Client: The target is a pyridoxamine 5'-phosphate oxidase family protein from Thermomonosporaceae.

Target sequence: MADDMTGAESGGASERESGGGAPVPEALDEAECLRLISPGGIGRLAYLGRYGPTILPVNYRLHEGTIVFRTAHDSPTDEDLRTGIADADYKVAFEIDELRPETREAWSVLIQGSVRHVESEDERASVRESGVEPWAGGARELYLRIQPTRITGRRIGGKPPAAADR

Starting minibinder: EDEDEDEDEEDDPYISVDYGYNELLIKLKEAYEKGKISPRLARKAKRLIRKAAREPDNMSPEDEARLRRRLKRMMRRLERLLR

Consultant: All structures and binding outcomes here are computed predictions rather than measurements.

Client: What does D18E/I26E/R50N do to the binder? Its D18 touches target K91, I26 touches target L48, and R50 touches target I85.

Consultant: Predicted binding is much weaker, and no reliable pose emerges. A charge beside greasy L48 may be costly, but the three changes cannot be separated. The starting design remains the running best.

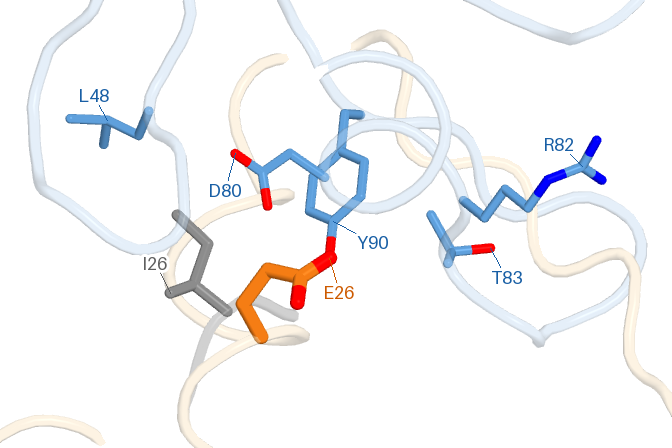
Binder I26E overlaid on the earlier pose near target L48 and Y90, with the old side chain gray, the new orange and target residues blue. Each close-up shows one of several predicted models, with close polar atoms joined by dashes; some don't hold up in repeat predictions, and the text doesn't count them.

Client: What about L25I? L25, in binder helix 2, rests against target T83 and Y90.

Consultant: The modelled interface improves, making this the running best. I25 keeps both partners, and binder I26 now also reaches target G49. Isoleucine branches closer to the backbone, which may fit this spot more snugly.

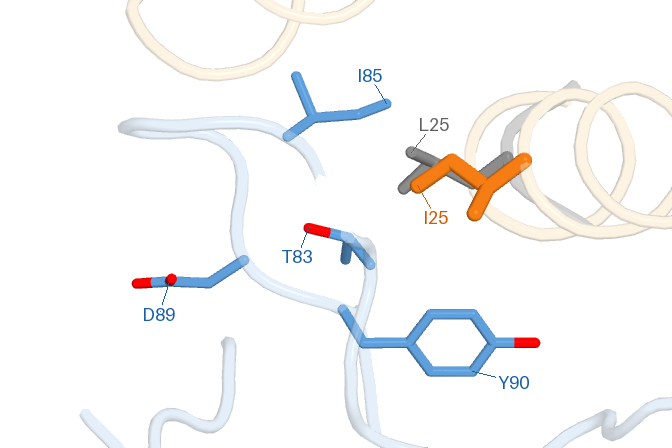
Binder L25I beside target T83 and Y90.

Client: And I15Y/I26T/L82D? Binder I26 lies against target L48, G49 and Y90, while I15 and L82 have no lasting target contact.

Consultant: This is predicted to boost binding greatly, and all three changes carry forward. T26 hydrogen-bonds to target Y90, and binder K29 gains contact with target T83. A small hydroxyl side chain plausibly suits the tyrosine, though Y15 and D82 could contribute without touching the target.

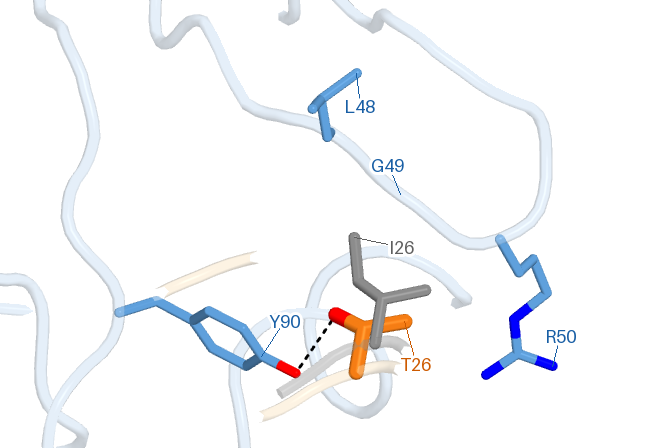
Binder I26T with target L48, G49 and Y90.

Client: How does T26I/E30I/A42L fare? T26 makes that hydrogen bond; binder E30 and A42 have no steady partner.

Consultant: It scores below the running best and is dropped. I26 meets target L48, G49, R50 and Y90, I30 grazes target R50, and salt bridges link binder D18 and E33 to target K91 and R50, respectively. Yet the Y90 hydrogen bond and K29's contact with T83 disappear, which may outweigh those additions.

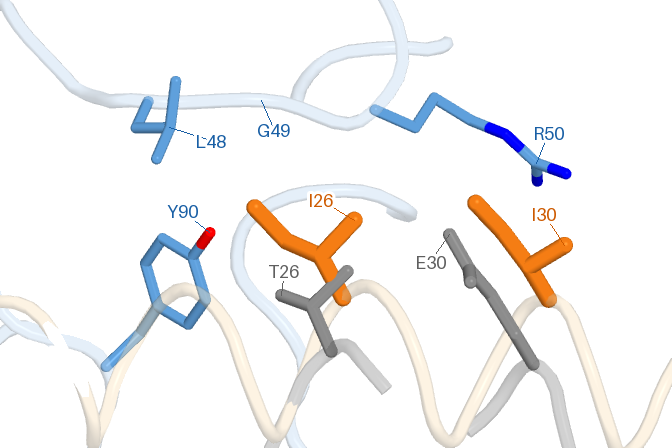
Binder T26I/E30I near target L48, R50 and Y90.

Client: What about R50Q? This arginine, in binder helix 3, leans on target I85.

Consultant: The change is predicted to be neutral and is not kept. Q50 still touches I85 and adds a hydrogen bond to the backbone of target A86. The positive charge seems dispensable here.

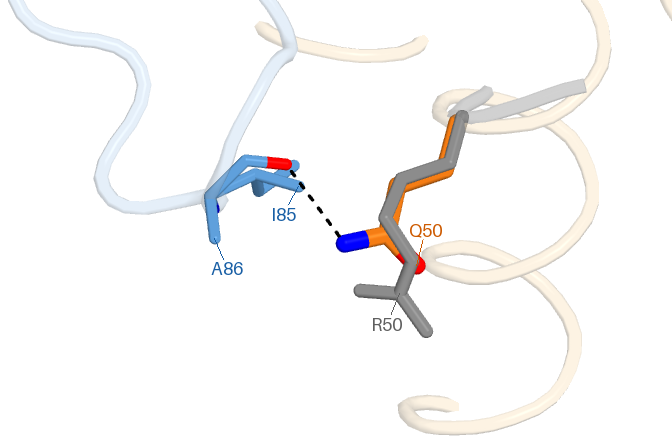
Binder R50Q beside target I85 and A86.

Client: And Y19H/N22S/R50P? Binder Y19 has no regular partner and R50 touches target I85. N22 contacts target Y90 and K91, hydrogen-bonding to the latter's backbone.

Consultant: The modelled interface deteriorates sharply, leaving no trustworthy pose. Serine may be too short to reach that backbone, and proline probably disrupts helix 3.

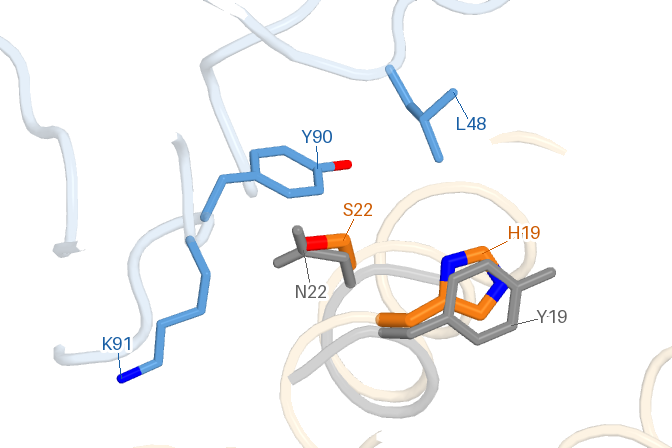
Binder Y19H/N22S overlaid on the earlier pose near target Y90 and K91.

Client: Consider Y21E/I25A/A53K. Binder Y21 touches target D89 and K91 and hydrogen-bonds to D89's backbone. I25 meets target T83 and Y90, and A53 meets target A88.

Consultant: It scores far below the running best, with its placement uncertain. Likely costs include losing an aromatic ring, putting an acid beside D89, and shrinking the hydrophobic contact at binder position 25. Lysine may also crowd A88.

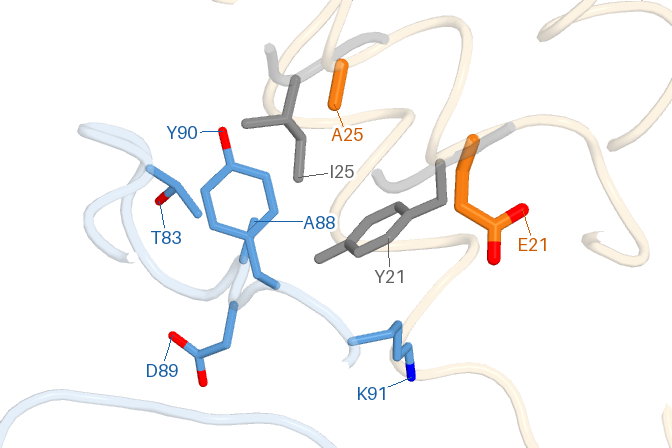
Binder Y21E/I25A overlaid on the earlier pose near target T83, D89 and Y90.

Client: What happens with N22T/I49L/A53E? N22 holds target Y90 and K91, while binder I49 and A53 touch target I85 and A88, respectively.

Consultant: The set is predicted to be strongly deleterious, and no dependable complex results. Threonine may miss asparagine's backbone hydrogen bond, while glutamate brings bulk and negative charge toward an acidic loop. I49L's share is unknown.

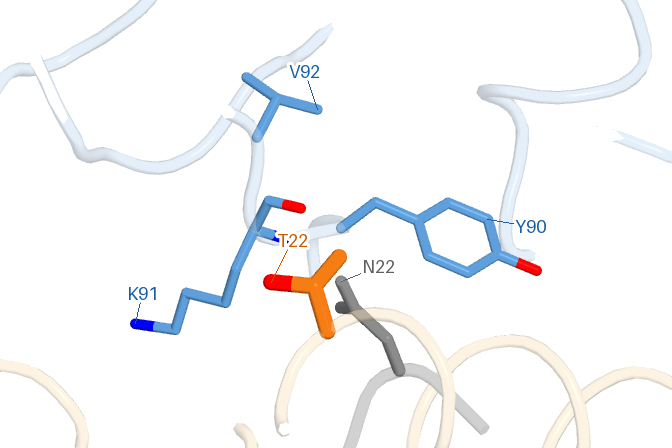
Binder N22T overlaid on the earlier pose near target Y90 and K91.

Client: And E30Q, where the binder's glutamate has no persistent target contact?

Consultant: Predicted binding is essentially unchanged, so E30 stays. Glutamine finds no partner either, suggesting that this charge matters little.

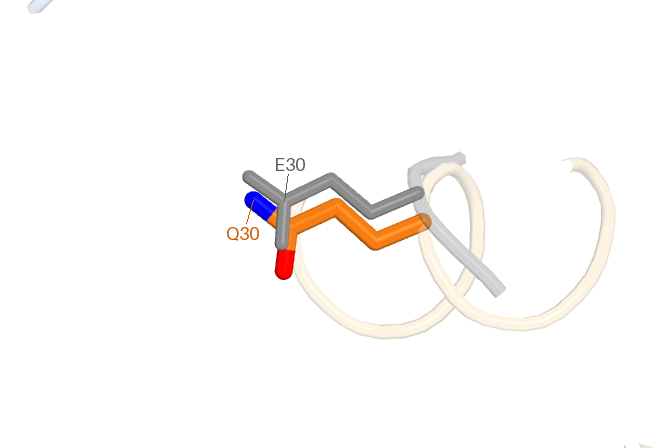
Binder E30Q, with no target residue close enough to draw.

Client: What about D18G/K46F/R50M? D18 touches target K91, and binder K46 and R50 both touch target I85.

Consultant: Predicted binding is far weaker, without a credible pose. Glycine removes the side chain facing K91 and may loosen helix 2. The hydrophobic replacements around I85 evidently do not rescue the design and could themselves hurt.

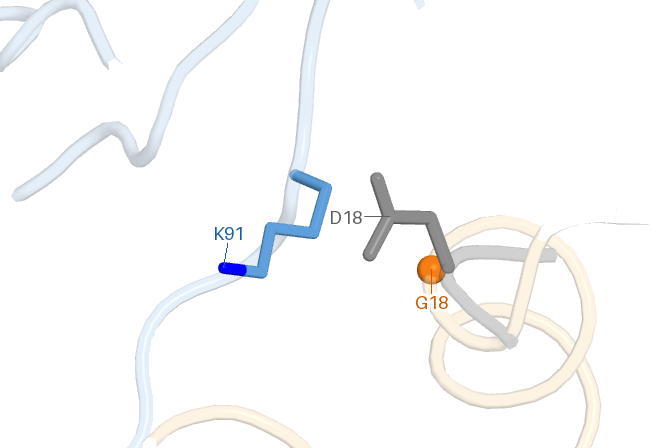
Binder D18G overlaid on the earlier pose near target K91.

Client: How about E23A/E33Q/R50Q? Neither binder glutamate steadily contacts the target, and R50 lies against target I85.

Consultant: This is predicted to be beneficial and becomes the running best. Q50 again touches I85 and hydrogen-bonds to target A86's backbone, while A23 and Q33 have no stable partners. Since R50Q alone is neutral, the gain presumably involves the other changes. Contacts don't explain it, though less negative charge might suit this acidic site.

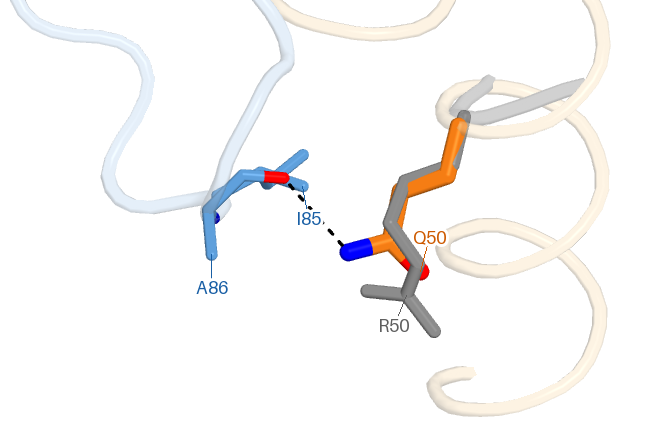
Binder R50Q with target I85 and A86.

Client: And L28N? Binder L28 only brushes target I85.

Consultant: It is predicted to diminish binding, so leucine stays. N28 brushes I85 too, so the contacts offer no explanation. Leucine may support the binder's own helix packing.

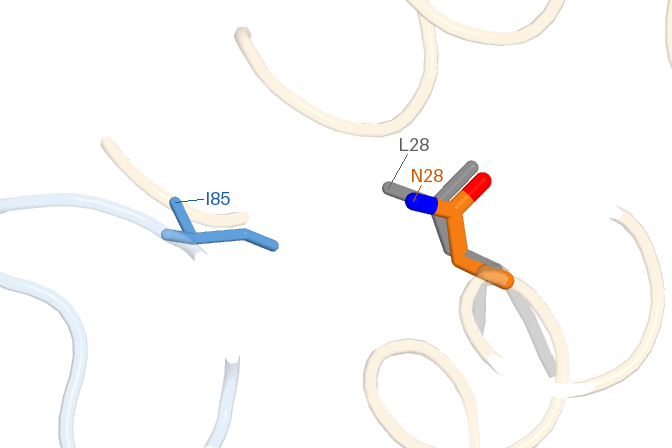
Binder L28N near target I85.

Client: What about Y21N/I25F/L28F? Y21 engages target D89 and K91, I25 sits against target T83 and Y90, and L28 grazes target I85.

Consultant: The design scores well below the running best and has no convincing pose. Asparagine lacks tyrosine's reach and broad surface, and the phenylalanines may overfill spaces suited to aliphatic side chains.

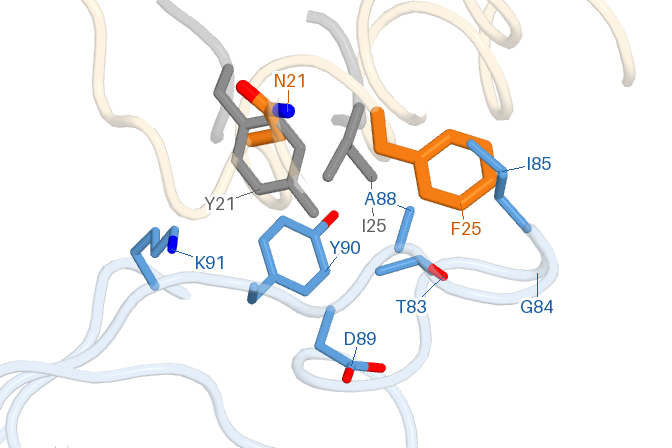
Binder Y21N/I25F overlaid on the earlier pose near target T83, D89 and Y90.

Client: And K29A/K46R/Q50E? K29 hydrogen-bonds to the backbones of target E79 and R82 and touches T83. Binder K46 and Q50 contact target I85, with Q50 also bonded to A86's backbone.

Consultant: Predicted binding is drastically weaker, and the pose is unresolved. Alanine cannot replace lysine's hydrogen bonds, and glutamate may be repelled by the target's acidic loop. No single change can be blamed.

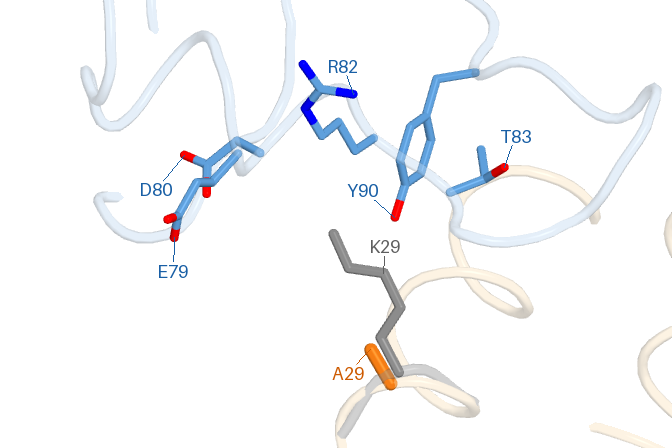
Binder K29A overlaid on the earlier pose near target E79, R82 and T83.

Client: What does K46P/I49H/D57E do? Binder K46 and I49 rest on target I85, and loop residue D57 skims target T149.

Consultant: The modelled interface deteriorates badly. The binder shifts: P46 meets target D87 and A88, H49 grazes target K91, and E57 has no steady partner. Binder Y32 and A42 now touch I85, while Q50 loses both its partners and Y21 loses its packing against D89. Proline and histidine probably disturb how helix 3 seats on I85.

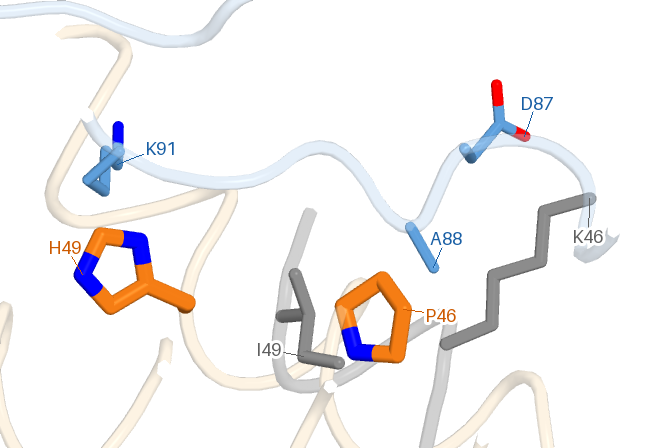
Binder K46P/I49H near target D87, A88 and K91, with the old binder overlaid on the new pose.

Client: Which design is best overall?

Consultant: The one carrying I15Y/E23A/L25I/I26T/E33Q/R50Q/L82D. It scores far above the start, with a confidently modelled interface.

Final sequence: EDEDEDEDEEDDPYYSVDYGYNALITKLKEAYQKGKISPRLARKAKRLIQKAAREPDNMSPEDEARLRRRLKRMMRRLERLDR

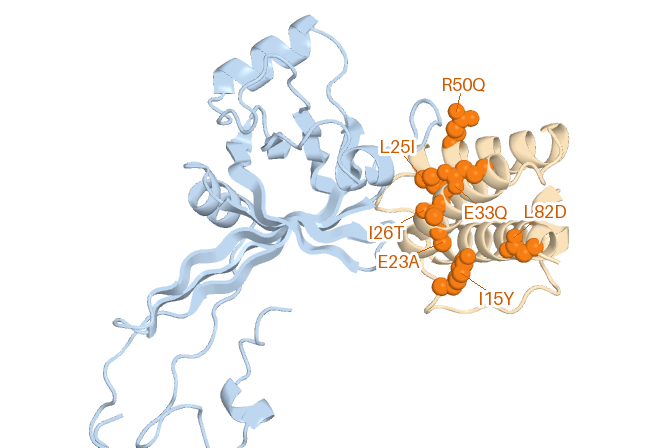
The final complex, with the target pale blue, the binder pale orange and the changed side chains as orange spheres.

Client: So what does this target want from a binder?

Consultant: The predictions favor two helices gripping the target from E79 to K91. Binder helix 2 supplies D18 against K91, aromatic Y21 and the amide of N22 for backbone hydrogen bonds to D89 and K91, branched I25 against T83 and Y90, a small hydroxyl at T26 for Y90, and long K29 for the E79 and R82 backbones. Binder helix 3 surrounds I85 with K46, hydrophobic I49, and glutamine or arginine at 50, while small A53 meets A88.

They favor keeping binder L28 and avoiding helical prolines, shortened hydrogen-bonding side chains, very small or bulky residues at 25, and new acids facing the target. Most of those warnings come from combined changes, so each is tentative.